# Minibinder design against a Bacteroidota F5/8 type C domain-containing protein

Target sequence (possibly a single domain of the protein): MMHYENGDKKVKTPEYLKEIYFHSVGRNGVLLLNIPPDTRGLITDFDIKALKSWKEKLDAIFKVNFLKGAKEVGAVKKIKCLLDGNDATDHSFSMKENDNRIEMNLKKEKTFNVLLLQENITIGQRVEKFVLEYWNWKEWKKATEGTTIGFKRLLEFPAVTASKVRLCIESARQEPALAEIGLYFDKEGVNE

Starting binder, 86 residues: MPKFDPEKLAAALKKIGIELEQLPDGQYVIIMPLAGADVEDPDDLKPPDISPDDSEEEKQRKLNEWGRRLARKNIPVIVIKVNFYN

Predicted structure:
């Protein structure tokens, strides 16, 4: 659980509130926000405007998942389970060589700098290391990496432009399963 | 001196797509569905049944579980501490 006070001037900017969201909810946490009323007993117009700007920024990031409409490369087509918003569907990974990844063709070049991952936590939190890679016409390059996923993980990274990506589970305690995956673009995010 | 008016606050927040709910212990929570949120069942938004007899740890555990469940549906829950002048 993350906690902060409304007395900090940075708390009222949508950029700072987005950072707090990614470091709380985006790391399997819960967000606690302290918004005291003013001397009139009302939340000020500034606080309402800050909440509105924050919601608008998050909506702009998450409204288009670039993996919707993508084609999974390979014999088994399970990407729909990861895009349907249904926690009861998942894609299990084998840790055997070449079975520990999912490759996705975006059909067109897309620019993205945000990754969403969610595990199927009903079987436990199992992922220990993952890498998101993109194809650069010659070789696979790392876009971002992390260790834990859990209930919900959001990652920001320098923007990449590619038409093919793959998610690689490089270490897990047991055969892991993902419930959701998303690729998004924050145009005010990290570009380089 | 104006007094805290949760109905006016709830109306203002609703205009921007944010719901205000009151927990059984008197605290308020903001429920903020993001674009693409899965709100098929309105009962999904109901807060947990927190008893006044629950310990602080149990109350927090119930809030955390609820907040995480909704966050997976792109519905962040933010707990507001509303401080009043006594």
């Amino acid at each position: 659980m993350m906690h902060y006070e409304n007395g900090d001037k940075k708390v009222k900017t949508p950029e700072y509130l987005k950072e707090i969201y990614f470091h709380s909810v985006g790391r399997n946490g819960v967000l606690l926000l302290n918004i005291p009323p003013d001397t009139r007993g009302l939340i000020t117009d500034f606080d309402i405007k800050a909440l509105k700007s924050w919601k608008e920024k998050l909506d702009a990031i998450f409204k288009v998942n670039f993996l919707k409409g993508a084609k999974e490369v390979g014999a088994v087509k399970k990407i729909k389970c990861l895009l349907d918003g249904n926690d009861a569907t998942d894609h299990s990974f084998s840790m055997k060589e070449n079975d520990n990844r999912i490759e996705m063709n975006l059909k067109k070049e897309k620019t993205f700098n945000v990754l969403l991952l969610q595990e199927n936590i009903t079987i436990g939190q199992r992922v220990e290391k993952f890498v998101l890679e993109y194809w650069n016409w010659k070789e696979w390059k790392k876009a971002t990496e992390g260790t834990t996923i859990g209930f919900k993980r959001l990652l920001e990274f320098p923007a990449v432009t590619a038409s093919k990506v793959r998610l690689c589970i490089e270490s897990a305690r047991q055969e892991p399963a993902l419930a959701e995956i998303g690729l998004y673009f924050d145009k005010e995010g990290v570009n380089e | 001196m104006p007094k805290f008016d949760p109905e006016k606050l709830a109306a203002a927040l609703k205009k921007i797509g944010i719901e205000l709910e009151q927990l059984p212990d008197g605290q308020y929570v903001i429920i903020m569905p993001l674009a693409g949120a899965d709100v098929e069942d309105p009962d999904d938004l109901k807060p947990p049944d927190i008893s006044p007899d629950d310990s602080e740890e149990e109350k927090q555990r119930k809030l955390n579980e609820w907040g995480r469940r909704l966050a997976r549906k792109n519905i962040p829950v933010i707990v507001i501490k509303v401080n009043f002048y006594n």

The target site has a helical face bearing K52, W54, K55, L58 and D59, a strand at L31–L33 that leads into a loop, and a patch around D87, F151 and K152. The starting binder meets these mainly with its 32–35 loop, strand 3 and helix 2, respectively.

All structures here are computed, and every statement about binding is inferred from them, with nothing measured. Each mutant is built on, and compared with, the best design so far, called the reference.

## The binder's 32–35 loop and 76–81 segment

The first mutant combines M32→L and A35→G, and the predicted outcome is a loss of affinity. In the binder, leucine 32 rests against target W54 and K55 as methionine did. Glycine 35 keeps the backbone hydrogen bond to target D59 but loses alanine's packing against target D59 and K63, so the missing methyl group may matter. Binder R72 also loses its hydrogen bond to the backbone of target E119.

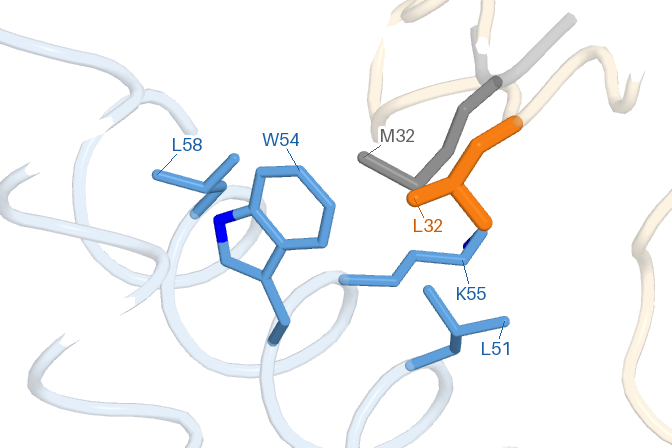
M32→L beside target L51, W54, K55 and L58, with the old side chain gray, the new one orange and target residues blue. Only one of the repeated predictions is pictured each time, with dashes for its possible hydrogen bonds; the text counts only contacts that most of the models share.

With P76→G and K81→Y set against the reference, the reference has a large advantage in predicted binding. Binder P76 originally lies against target Y21, and binder K81 against target N34. The mutant cannot be placed on the target with confidence, so its contacts are unknown. Trading rigid proline for flexible glycine could loosen the approach to strand 3, though the tyrosine may also contribute.

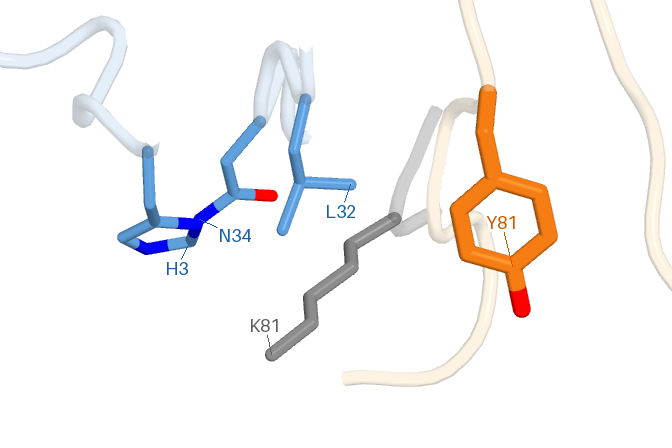
K81→Y near target H3, L32 and N34, with the mutant laid onto the earlier design's pose.

Once A35→Q and P76→N are introduced, the binder is predicted to bind more weakly. Glutamine 35 preserves alanine's contacts, whereas asparagine 76 only grazes target Y21, suggesting that this aromatic ring prefers a nonpolar neighbor. In helix 2, binder R68 loses its hydrogen bond to target N28, and binder R72 lets go of target Q118 and E119.

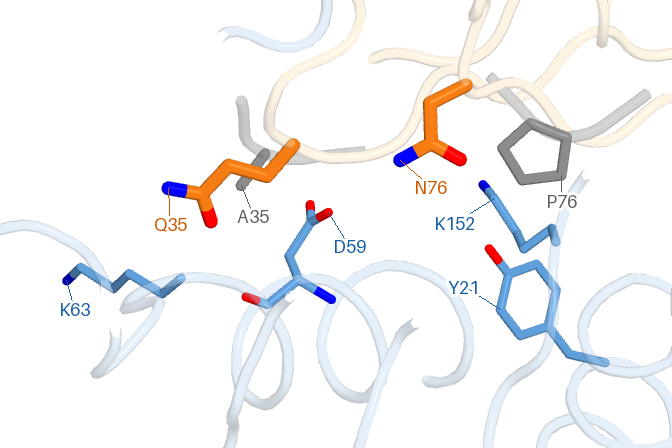
A35→Q and P76→N with target Y21, D59, K63 and K152.

K3→T with K81→E seems, in the model, to be unfavorable to binding. Binder position 3 is marginal with either residue. Glutamate 81 merely brushes target L33–I35, where lysine lay firmly against N34. Binder N64 and R68 also lose contact with target V30 and N28, respectively. The starting design remains the reference.

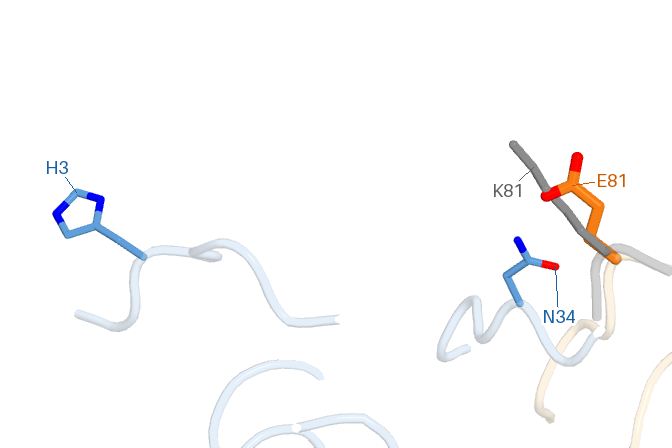
K81→E beside target H3 and N34.

## The target's helical face and the binder's helix 2

The mutant carrying I18→F and A71→S is predicted to bind more strongly than the reference. Phenylalanine 18 keeps isoleucine's contact with target K55 and extends to target L51, while nearby binder I16 gains target I48. Serine 71 makes the same backbone hydrogen bond to target K152 as alanine. Fuller coverage of the helical face's nonpolar surface is the likelier explanation, although neither mutation is tested alone. Both are carried into the new reference.

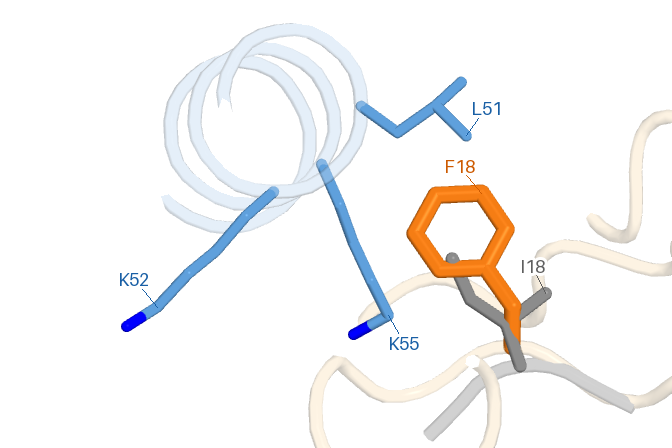
I18→F beside target L51, K52 and K55.

L34→M with S71→L is expected to leave the binder less able to bind. Methionine 34 takes over leucine's contact with target L58. Leucine 71 reaches target V25 and F151, but the backbone hydrogen bond to target K152 disappears. Its bulk may displace the helix enough to break that bond, and a new backbone bond between binder K81 and target L33 apparently does not compensate.

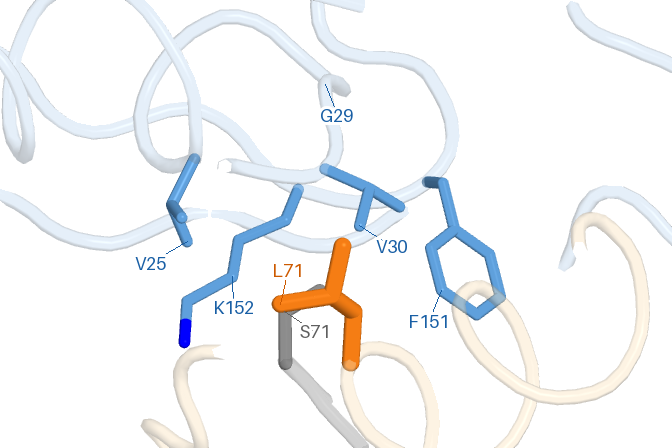
S71→L among target V25, G29, V30, F151 and K152.

For N64→K with R72→E, the prediction is lower affinity. Binder position 64 shifts from target V30 to target L32. Glutamate 72 still touches target F151 but gives up arginine's packing against target Q118 and its hydrogen bond to the E119 backbone. A carboxylate cannot donate that bond, and it brings negative charge toward target D87.

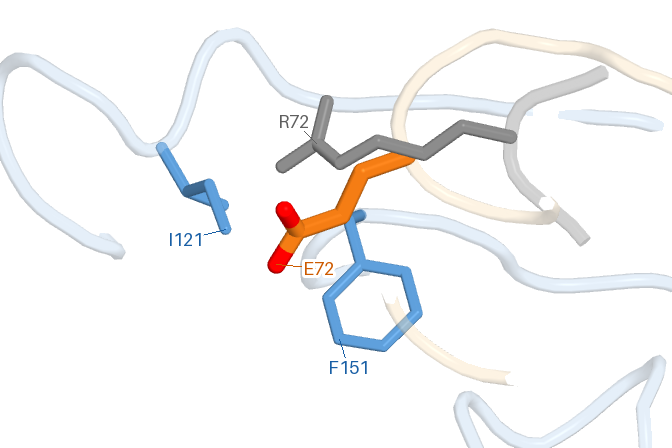
R72→E near target I121 and F151, with the old binder laid onto the new pose.

Comparing I16→N and R72→S with the reference, computed binding favors the reference. Asparagine 16 retains contact with target I48 and K52 and adds a hydrogen bond to K52, which binder F18 now also touches. Serine 72 keeps only target F151. It is probably too short to reach target Q118 and E119, though a polar residue at 16 could carry its own cost.

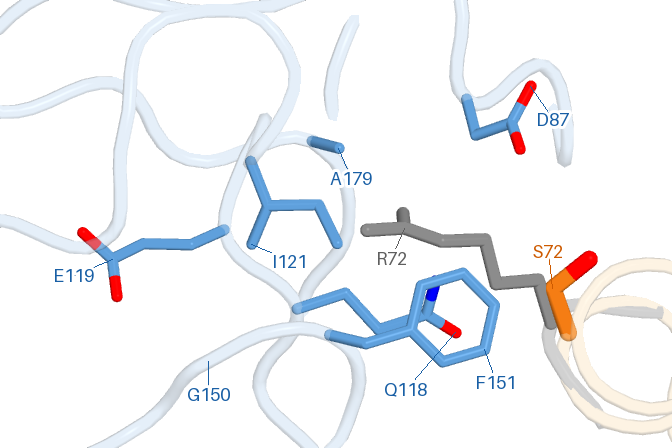
R72→S with target D87, Q118, E119, I121 and F151.

## Strand 3 and the loops around helix 2

After D5→R and V79→L are introduced, the modelled binder is neither appreciably tighter nor weaker. Arginine 5 forms a backbone-to-backbone hydrogen bond with target G41, which aspartate only skimmed. Leucine 79 loses valine's packing against target L32 but keeps the backbone pairing with target L33. The changes may offset each other, or both may be minor, and neither is kept.

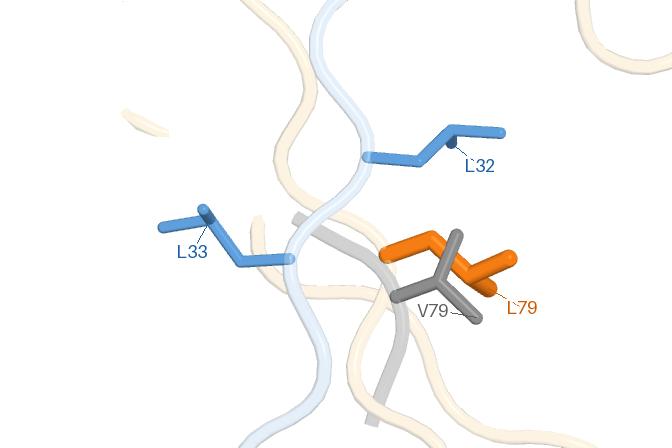
V79→L beside target L32 and L33.

Placing L34→A and R72→F in the reference appears highly unfavorable to predicted binding. Alanine 34 no longer reaches target L58, and binder M32 loses target W54, thinning the hydrophobic contact with the helical face. Phenylalanine 72 lies against target D87 and F151 but cannot replace arginine's hydrogen bond to target E119. New backbone bonds from binder K81 to target L33 and I35 seem not to make up for disturbing both regions.

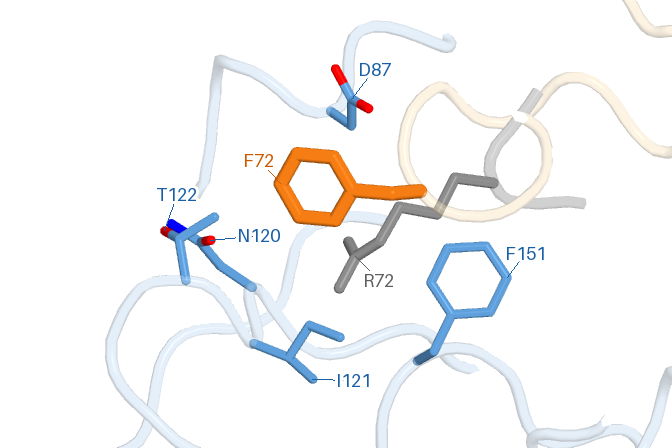
R72→F near target D87, N120, I121, T122 and F151, with the old binder laid onto the new pose.

The mutant with D38→N and N64→Q is computed to bind more strongly than the reference. Asparagine 38 settles against target G85, which aspartate scarcely reached, and glutamine 64 maintains the contact with target V30. Binder I80 loses its packing against target I35. Removing a negative charge near target D84 and D87 plausibly helps, but the mutations are not tested separately. This mutant becomes the reference.

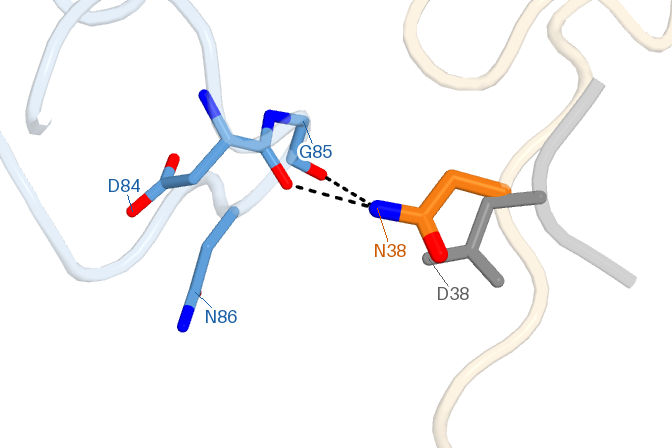
D38→N beside target D84, G85 and N86.

The N74→Q, I80→L mutant is predicted to be less able to bind the target. Asparagine 74 hydrogen-bonds to target K152, while the longer glutamine loses that bond and sits loosely near target F62, L116 and Y184. Binder R72 also loses its hydrogen bonds to the backbones of target E119 and F151. Leucine 80 fits more closely against target I35 than isoleucine did, so suspicion falls on position 74.

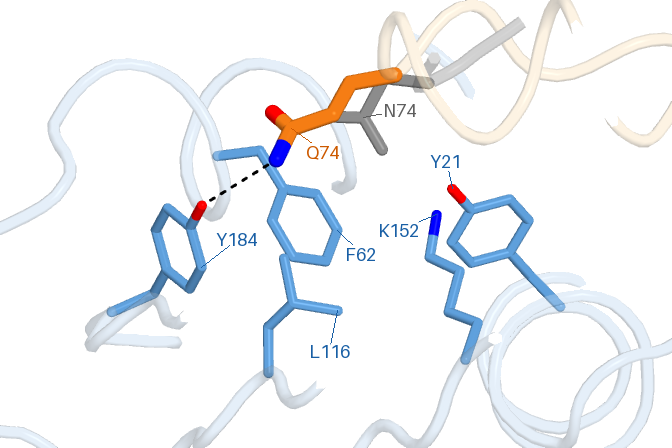
N74→Q with target Y21, F62, L116, K152 and Y184.

## The binder's N-terminal region, helix 2 and strand 3

For M1→G with W66→Y, the predicted result is a gain of affinity. Neither binder position has a steady target contact before or after. Elsewhere, binder V79 regains its backbone pairing with target L33, and binder I80 its packing against target I35. The effect may be indirect, since contacts at the mutated positions do not explain it. Both mutations enter the reference.

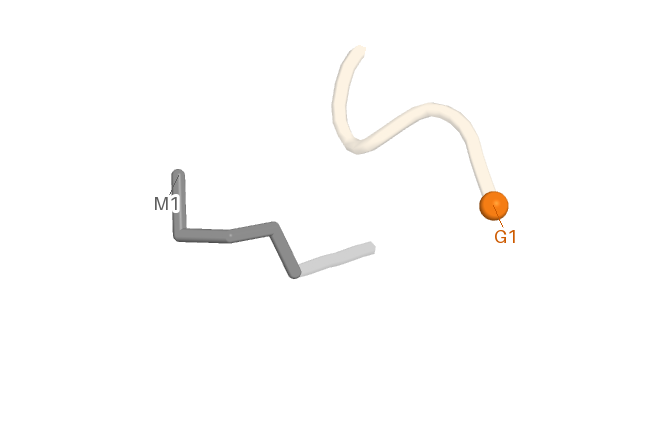
M1→G, with the old binder laid onto the new pose and no target residue close enough to draw.

Between the K8→A, R72→Q mutant and the reference, the predicted advantage goes to the reference. Binder position 8 hardly meets target L42 with either residue. In this reference, binder R72 forms a salt bridge with target D87, lies along target Q118, I121 and F151, and hydrogen-bonds to the E119 and F151 backbones. Neutral glutamine retains only the F151 interactions, the likely source of the loss. Binder Q64, R68 and K73 also shed contacts, while binder P2 and N38 gain some.

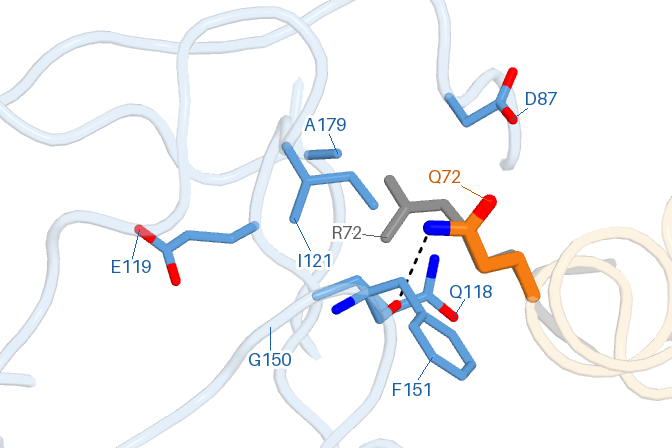
R72→Q with target D87, Q118, E119, I121 and F151.

With R72→K and V77→K in place, the binder is expected to become much weaker. Lysine 72 touches target D87 and F151 yet makes neither the salt bridge nor the backbone hydrogen bonds, suggesting that charge alone cannot replace arginine's broad guanidinium group. Lysine 77 loses valine's faint contact with target L31 and might also unsettle strand 3. Binder L34, Q64 and R68 lose contacts too.

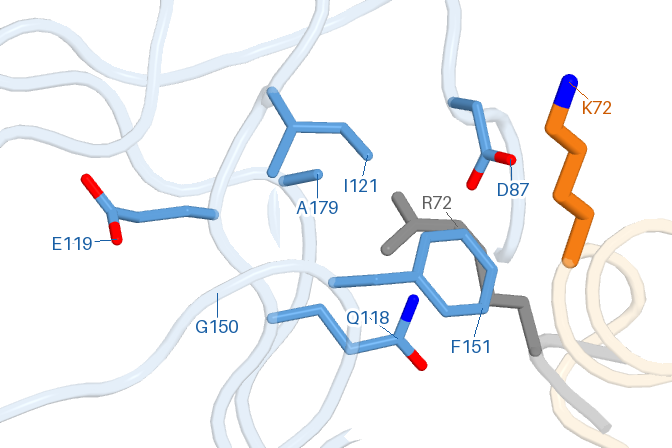
R72→K with target D87, Q118, E119, I121 and F151.

P76→V with I80→L seems roughly inconsequential for predicted binding. Valine 76 sits against target Y21 as proline did, consistent with a need for nonpolar contact there. Leucine 80 keeps target I35 and adds target I43, and binder I78 and V79 also engage target I35. The added contacts bring no clear benefit, so the reference stands. This tolerance of leucine 80 supports N74→Q as the cause of the earlier loss.

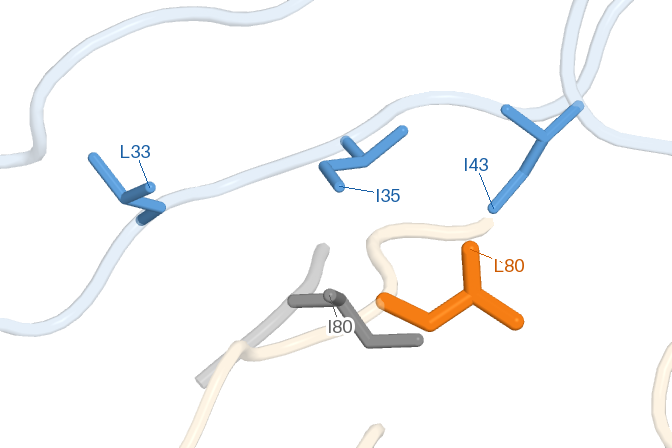
I80→L beside target L33, I35 and I43.

The mutant bearing L34→F and R72→F is predicted to bind far more weakly than the reference. Phenylalanine 34 keeps leucine's contacts with target Y21 and L58, although adjacent binder A35 loses target K63. Phenylalanine 72 retains only packing against target F151. Losing arginine's polar interactions probably costs the most, but crowding at 34 cannot be excluded.

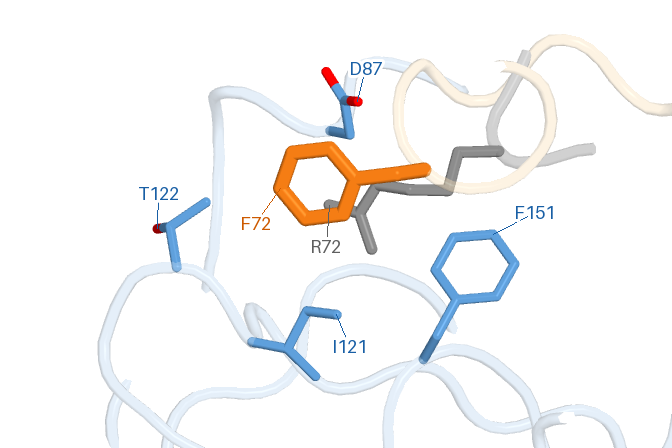
R72→F near target D87, I121, T122 and F151, with the old binder laid onto the new pose.

## The resulting design

The best design carries M1→G, I18→F, D38→N, N64→Q, W66→Y and A71→S. It is predicted to bind far better than the starting binder, and its interface is modelled with confidence.

Its sequence: GPKFDPEKLAAALKKIGFELEQLPDGQYVIIMPLAGANVEDPDDLKPPDISPDDSEEEKQRKLQEYGRRLSRKNIPVIVIKVNFYN

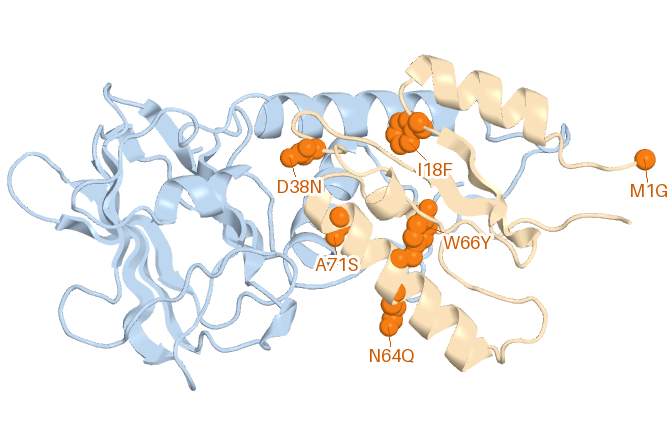
The whole final complex, with the target pale blue, the binder pale orange and side chains that differ from the start as orange spheres.

## What this target wants from a binder

Because mutations come in pairs, preferences at single positions are inferences. The most consistent is for arginine at binder position 72, where it can pair with target D87, lie against F151 and donate hydrogen bonds to the target backbone. Every mutant with glutamate, serine, phenylalanine, glutamine or lysine there is predicted to bind worse. Nearby, the predictions favor a small residue at binder 71 and asparagine at 74, preserving the hydrogen bonds to target K152. The best design also has neutral amides at 38 and 64, and R68 bonded to the backbone of target N28.

Against the target's helical face, from I48 to K63, the predictions favor hydrophobic coverage by binder I16, F18, M32 and L34, with A35 keeping both its methyl group and its backbone bond to target D59. Target Y21 appears to suit proline or valine at binder 76. Strand 3 keeps its backbone pairing with target L33, flanked by aliphatic residues at binder 78–80, with leucine tolerated at 79 and 80.

The predictions argue against replacing binder R72, enlarging 71 or 74, shrinking 34 or 35, and putting glycine or asparagine at 76. Lysine at 77 and tyrosine or glutamate at 81 also appear only in mutants predicted to be weaker.